Engineer: The site is on a bacterial OB-fold nucleic acid binding domain-containing protein, where arginines mingle with exposed hydrophobic side chains and polar amides. How does a nanobody cover the greasy parts while satisfying the charged and polar ones?

The target is: MRWIYATLAMAVLALMVRTAPVEAHHAFGAEFDSDAPIRLQGEIVRLEWVNPHSWIHLEIEKDDGTAEVWMVEGGTPNVLLRRGLRRDCLTIGTELIVDGYQAKDHSLLRANGRDVTFTDGRKFFMGSSGTGAPDDGAEQRERETSGRC

The starting nanobody is: DVQLVESGGGLVQPGGSLRLSCAYSGSISRPDLMDWYRQAPGKERELVAGIFADEADGADSTNYADSVKGRFTISRDSAKNTVYLQMNSLKPEDTAVYYCNAFVWRGGRGYDYWGQGTQVTVSS

Folding the sequences together gives this model.
Amino acid sequence: MRWIYATLAMAVLALMVRTAPVEAHHAFGAEFDSDAPIRLQGEIVRLEWVNPHSWIHLEIEKDDGTAEVWMVEGGTPNVLLRRGLRRDCLTIGTELIVDGYQAKDHSLLRANGRDVTFTDGRKFFMGSSGTGAPDDGAEQRERETSGRC
Amino acid sequence: DVQLVESGGGLVQPGGSLRLSCAYSGSISRPDLMDWYRQAPGKERELVAGIFADEADGADSTNYADSVKGRFTISRDSAKNTVYLQMNSLKPEDTAVYYCNAFVWRGGRGYDYWGQGTQVTVSS
């Protein structure tokens, strides 16, 4: 009798484990380096407002006068809107400071964005929890808001 | 207070169509974001589609889960305070309770409001 319960319990657990989705492309550790924090300051030149991730294309003027364009990954449009970070606040020409983590492949000029700061000092969490990114209080920060932009 | 009422669910054969409606009322006139979520038995609730008005031009902006792109269409009628989900080419995998969600910024805080849900069953 007890053997039947143990067998059924293991089968149910195995089925539950098998239904978990794996999104390796969205896992932080697959593309981004938690040991390479980065701060980018520049001007938006393009916005991709799409699933599964939004992307901010940020033009950075370097000390030597040349420019680079970085692709900064953020959360979905739904997640960003819920934090008060709207598409119409992220227009071409907007100056931002982005804090995040650089891609493992440094040739891509790509970062996982965690915080965005506007020139008036307002700061928004642009990332997502549960991605494997370093613990920066993402779950609590997803509930925080600096208001609506 | 805010109330959301879903309707339009039911039983349909694979390949069929349904149109869900979500009527909202109460202390909101224009939610900042309206979403459809769904939850199948034993699964977590997942986003299906979302719609919001772009304040710059007033046109609706929409997004969709990959699993429903090209089959489902979210739309709204602001005069009726109603959001719709047109579901075409339905599959058994679309079987779930569908929930309407309204998100509203009020006094510098975001608030979520949920409907009771409507069952959609796709089976032969």

Analyst: Every structure and outcome here is computed, and none has experimental confirmation. Numbering runs sequentially along each chain, without an antibody scheme. Each step edits the best design so far, initially the starting nanobody, which has no reliable pose and thus no assignable contacts.

Engineer: What about L to T at position 33 in CDR1, with G to S at position 50 in CDR2?

Analyst: Neither has a known partner. Predicted binding is weaker, and no pose emerges to explain why. We keep the start.

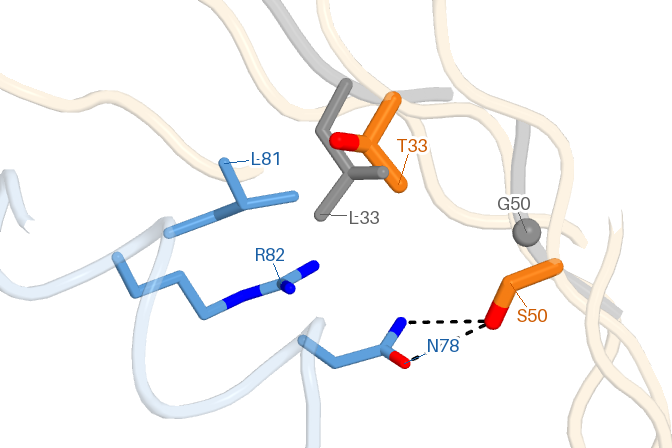
L to T at position 33 and G to S at position 50 near target N78, L81 and R82, with old side chains gray, new ones orange and target residues blue. Each close-up shows one of several predicted models, with close polar atoms joined by dashes; the discussion ignores those that don't recur across predictions.

Engineer: And F to M at position 52, in CDR2?

Analyst: F52 has no established contacts. Predicted binding is about the same. M52 rests against target P77 and L81, which plausibly suit its flexible hydrophobic chain, but the edit is not kept.

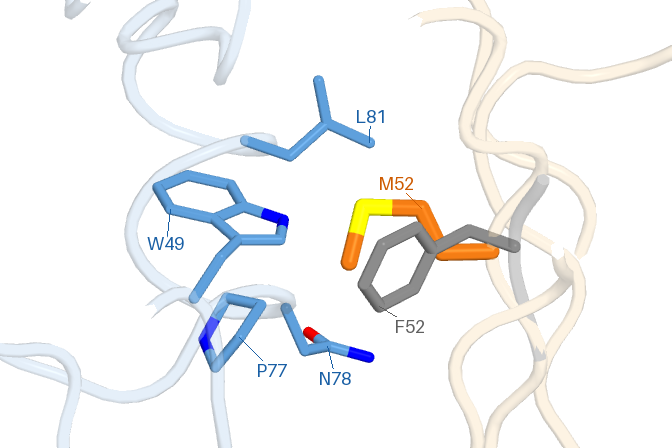
F to M at position 52 near target W49, P77 and L81, with the old binder overlaid on the new pose.

Engineer: D to E at position 32, plus D to V at position 112 in CDR3?

Analyst: Neither aspartate has a defined partner. The pair comes out behind in the prediction and is dropped. One acid lengthens and another disappears, but the pose remains uncertain.

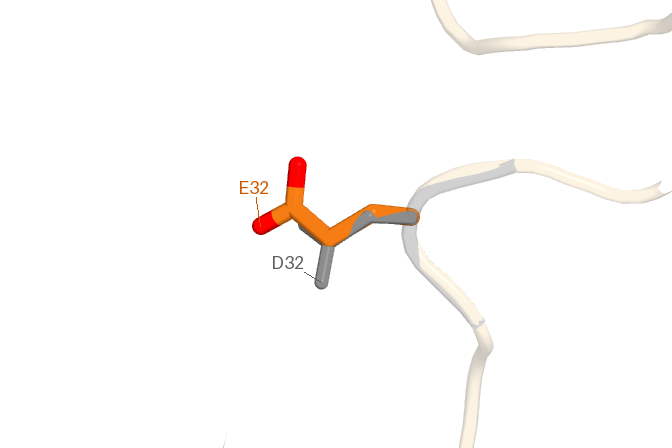
D to E at position 32, overlaid on the new pose, with no target residue close enough to draw.

Engineer: F to I at position 52, with W to S at position 105 in CDR3?

Analyst: Both rings have unknown surroundings. Replacing them is predicted to impair binding. Lost aromatic surface may matter, though no dependable pose shows it, and both rings stay.

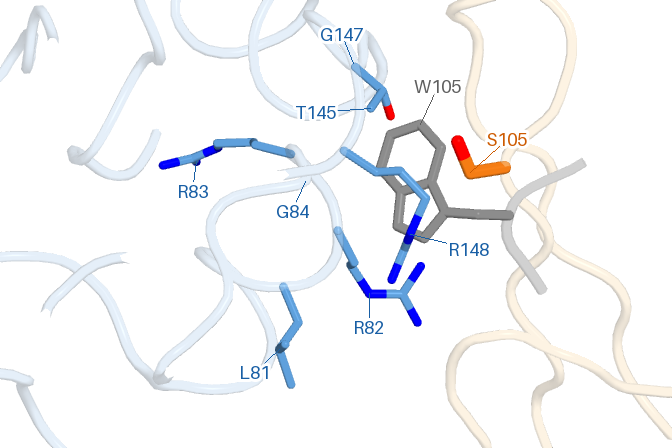
W to S at position 105 near target R82, G84 and R148.

Engineer: What does D to N at position 112 do alone?

Analyst: D112 has no assigned contact. The variant is predicted to bind more weakly and is discarded. It remains unplaced, but since asparagine keeps the size and removes the charge, I infer that the acid helps.

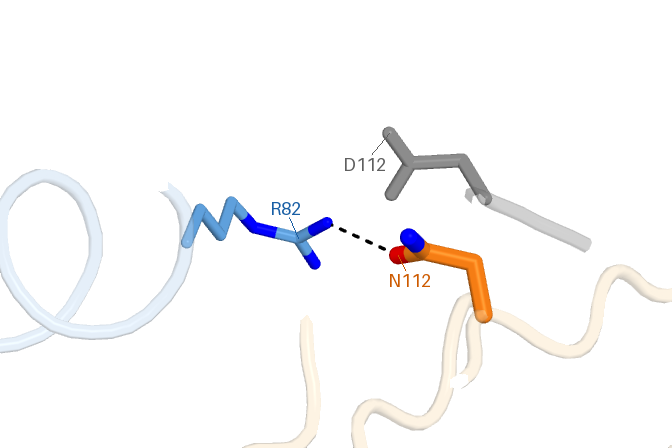
D to N at position 112 near target R82.

Engineer: L to A at position 33, with G to S at position 107?

Analyst: Their partners are unknown, and predicted binding is weaker. Without a settled pose, I cannot choose between lost leucine surface and lost glycine flexibility. Neither edit stays.

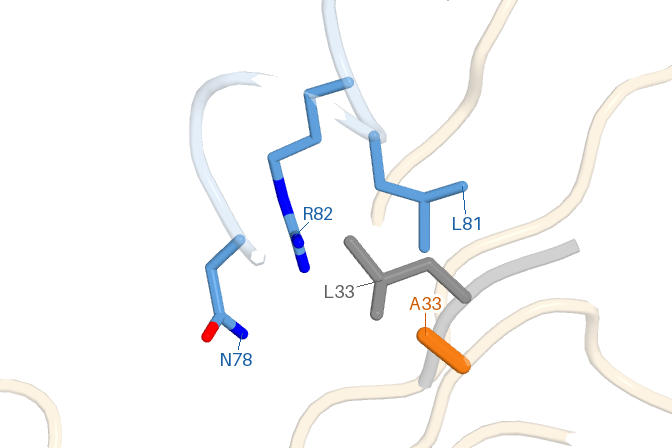
L to A at position 33 near target N78, L81 and R82.

Engineer: D to Y at position 35, D to L at position 54 and G to S at position 108?

Analyst: These have no mapped contacts either. The combination comes out behind in the prediction and is set aside. It removes two acids, but yields no trustworthy interface to interpret.

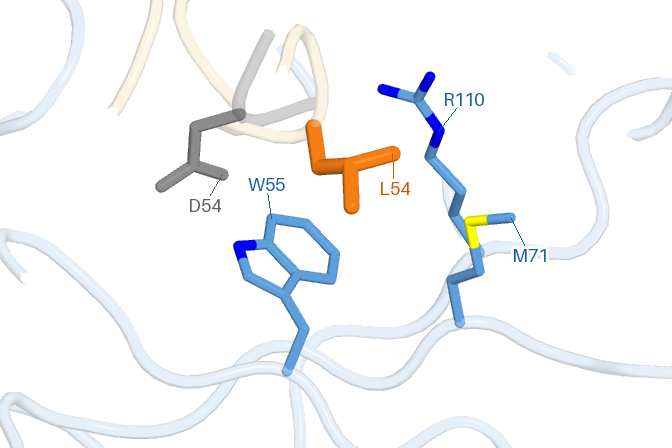
D to L at position 54, overlaid on the new pose, near target W55, M71 and R110.

Engineer: D to G at position 57, with W to I at position 105?

Analyst: Neither is placed against the target. Together the edits are predicted to impair binding, so we drop them. The docking stays unresolved, as does the cause.

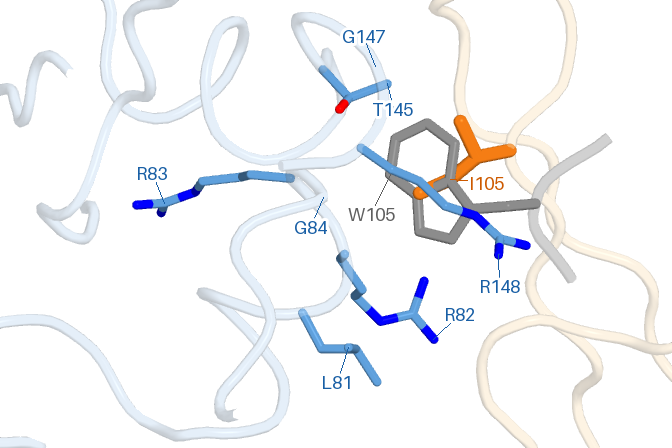
W to I at position 105 near target R82, G84 and R148.

Engineer: F to Y at position 52, and F to H at position 103?

Analyst: Neither phenylalanine has a known contact. Predicted binding is weaker with these more polar rings, and no reliable pose says which is responsible. The start stands.

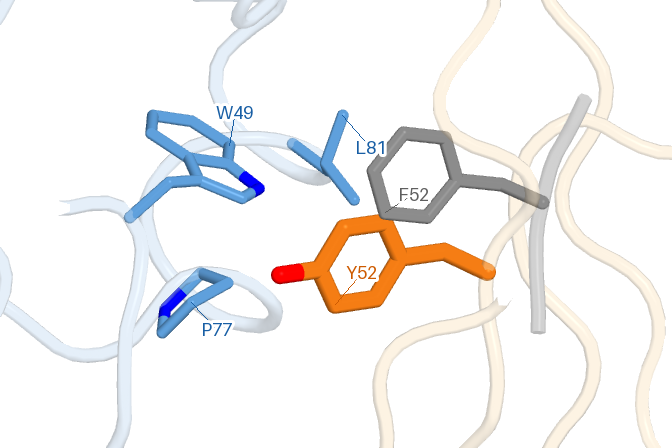
F to Y at position 52 near target W49, P77 and L81.

Engineer: W to H at position 105, by itself?

Analyst: W105 has no defined partner. The edit is predicted to impair binding and is dropped. The pose is still uncertain, but this isolated edit suggests that the broad indole supplies something a smaller ring cannot.

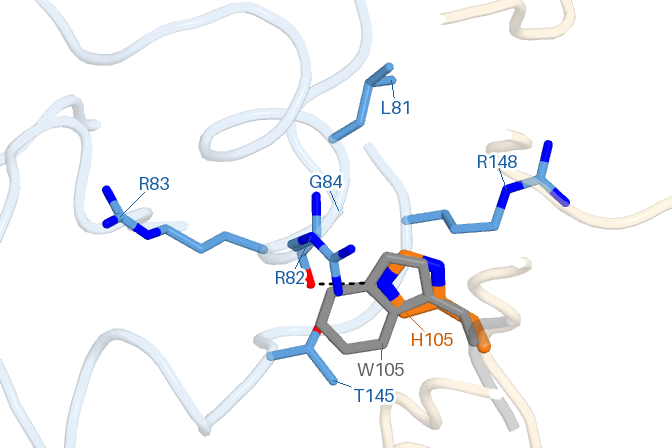
W to H at position 105, overlaid on the new pose, near target R82, G84 and R148.

Engineer: R to N at position 30, P to I at position 31 and W to V at position 105?

Analyst: All lack assigned contacts. This design is predicted to bind more weakly and is discarded. It too is unplaced; the result fits a preference for tryptophan, although the CDR1 edits could contribute.

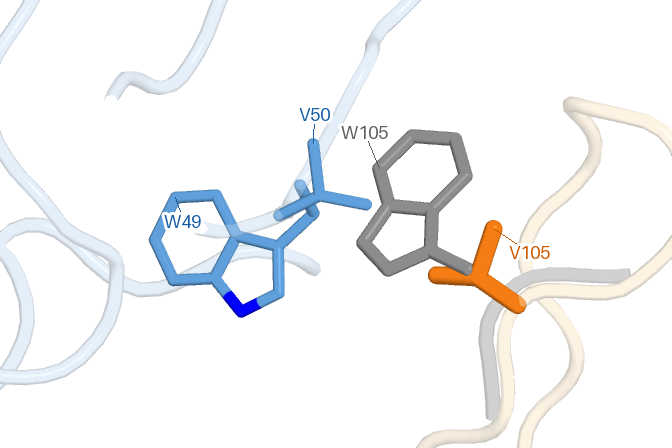
W to V at position 105, overlaid on the new pose, near target W49 and V50.

Engineer: L to F at position 33, with D to P at position 35?

Analyst: Neither has an identified partner. The pair comes out behind in the prediction, so the start remains. Proline might strain the strand, but there is no credible pose to judge from.

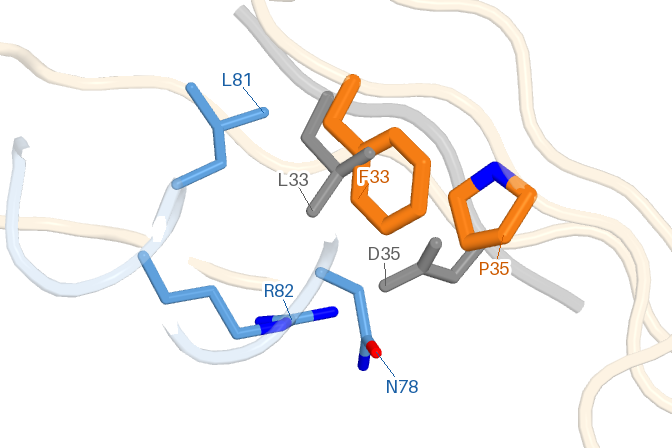
L to F at position 33 and D to P at position 35 near target N78, L81 and R82.

Engineer: D to E at position 35, with G to N at position 108?

Analyst: Again the old contacts are unknown. Predicted binding is stronger, making this the best design so far. A pose now emerges: E35 forms a salt bridge with target R82, and N108 lies against target G147. Glutamate's extra reach may help, though the edits share the credit.

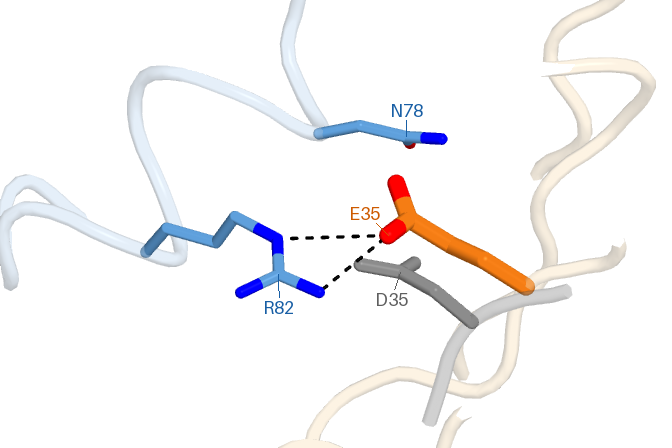
D to E at position 35 near target N78 and R82.

Engineer: D to Y at position 32, F to D at position 52 and D to L at position 54?

Analyst: D32 pairs with target R148, F52 rests on target W49, P77 and L81, and D54 packs and forms a salt bridge with target R87. The new design is predicted to bind more tightly, and all three edits carry forward.

The pose shifts. On the target, Y32 now covers R86, and L54 lies against R87 and D88. D52 hydrogen-bonds to W49, touches L81, and engages R87 through a salt bridge and a backbone hydrogen bond. Binder L33 gains target L81 and binder N63 gains target W49 and P77, while binder W105 loses its contacts with target G147 and the L81 backbone. Moving the acid from 54 to 52 may preserve charge pairing while allowing new packing, but no edit is isolated.

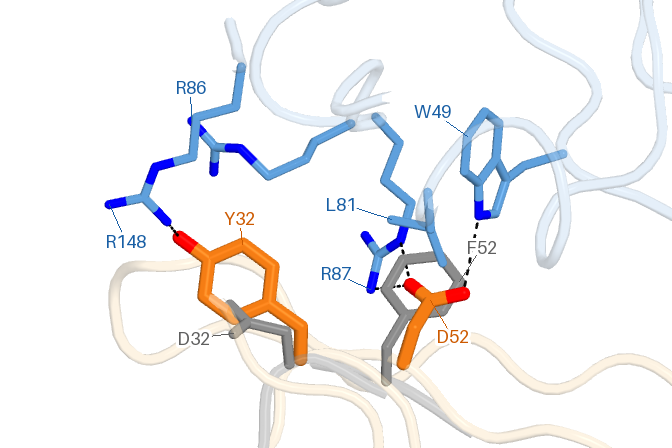
F to D at position 52 and D to Y at position 32, overlaid on the new pose, near target W49, L81, R86, R87 and R148.

Engineer: Y to N at position 32?

Analyst: Y32 lies against target R86. Predicted binding is much weaker, so tyrosine stays. N32 only grazes target L81 and R148. A broad ring probably covers the arginine in a way that a short amide cannot.

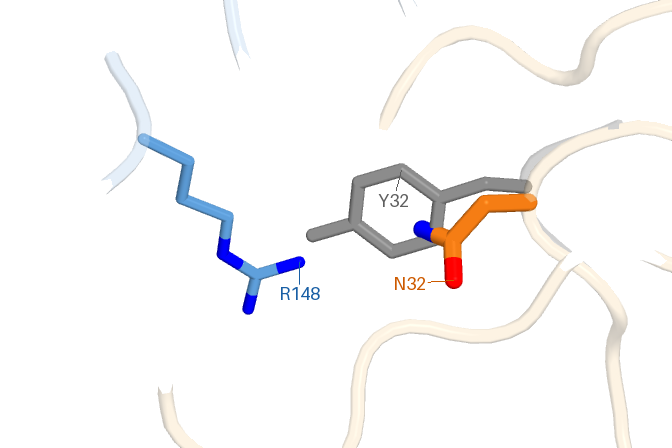
Y to N at position 32, overlaid on the new pose, near target R148.

Engineer: E to D at position 55, with N to G at position 108?

Analyst: E55 packs on target R86, forms salt bridges with it and R148, and makes a backbone hydrogen bond to target D88, despite their like charges. N108 has no persistent contact in this pose. The pair is predicted to impair binding and is dropped.

D55 keeps the salt bridges but loses the packing and hydrogen bond, and G108 finds no steady partner. Binder E35 gains a hydrogen bond to target N78, while binder N63 loses one to target W49. The shorter acid may fit less well, though position 108 could also matter.

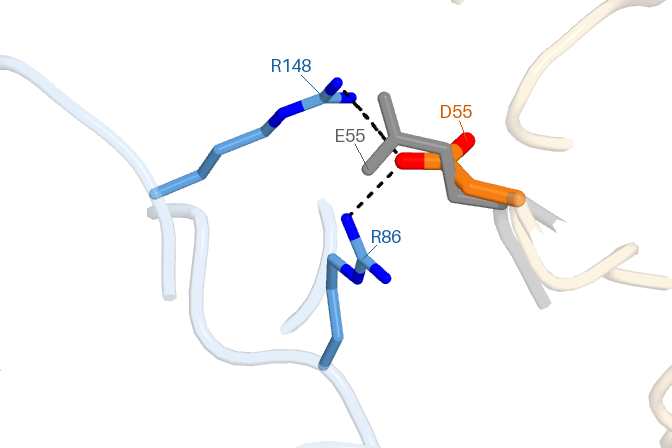
E to D at position 55, overlaid on the new pose, near target R86 and R148.

Engineer: A to E at position 53?

Analyst: A53 just brushes target R87. The edit is predicted to improve binding and joins the best design so far. E53 itself only skims target R86, so its direct contacts explain little. Binder A56 and G107 gain backbone hydrogen bonds to target D88 and R148 respectively, while binder N63 loses its bond to target W49. Extra negative charge near the arginines, or subtle loop adjustment, may be responsible.

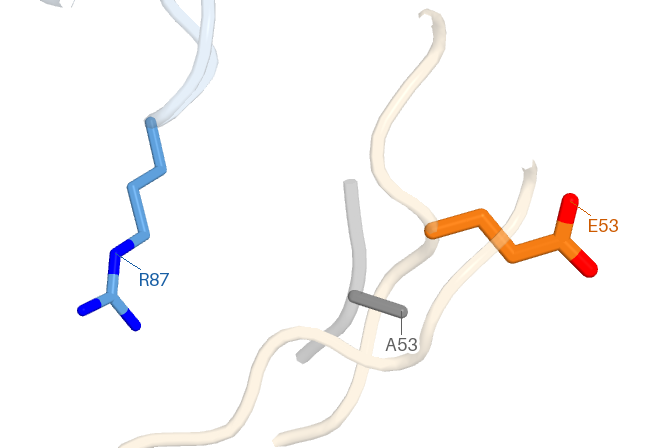
A to E at position 53 near target R87.

Engineer: D to K at position 52?

Analyst: D52 now rests on target L81. The variant comes out far behind in the prediction, so aspartate stays. The pose becomes unreliable, plausibly because lysine brings positive charge toward target R86 and R87.

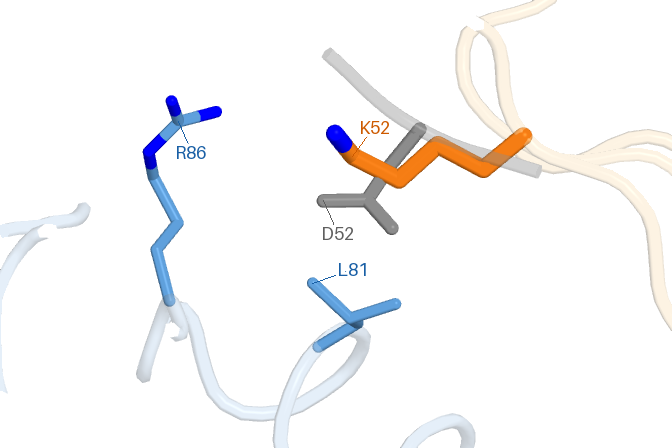
D to K at position 52 near target L81 and R86.

Engineer: Which design is best overall?

Analyst: The one carrying Y32, E35, D52, E53, L54 and N108. It is predicted to bind far more tightly than the start, with a confidently modelled interface.

Its sequence is: DVQLVESGGGLVQPGGSLRLSCAYSGSISRPYLMEWYRQAPGKERELVAGIDELEADGADSTNYADSVKGRFTISRDSAKNTVYLQMNSLKPEDTAVYYCNAFVWRGNRGYDYWGQGTQVTVSS

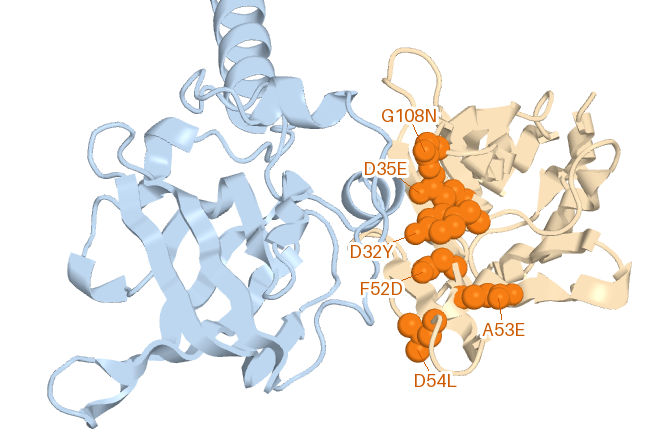
The final complex, with the target pale blue, the binder pale orange and side chains that differ from the start as orange spheres.

Engineer: What does this target want from a binder?

Analyst: The predictions favor acids and broad rings around its arginines. Target R82 takes salt bridges from binder E35 and D112, a hydrogen bond from N101, and packing from F103 and W105. Target R86 takes the Y32 ring and the long acid E55.

Binder Y32, L33 and D52 cover target L81, while L54 lies along target R87 and D88. Framework residues contribute too: Y37 and L47 meet target N78, and N63 and Y64 hydrogen-bond to target N51.

The edits tested singly make the clearest case. The predictions favor tyrosine at 32, tryptophan at 105 and glutamate at 53, and argue against shrinking those rings, neutralizing D112 or putting positive charge at 52.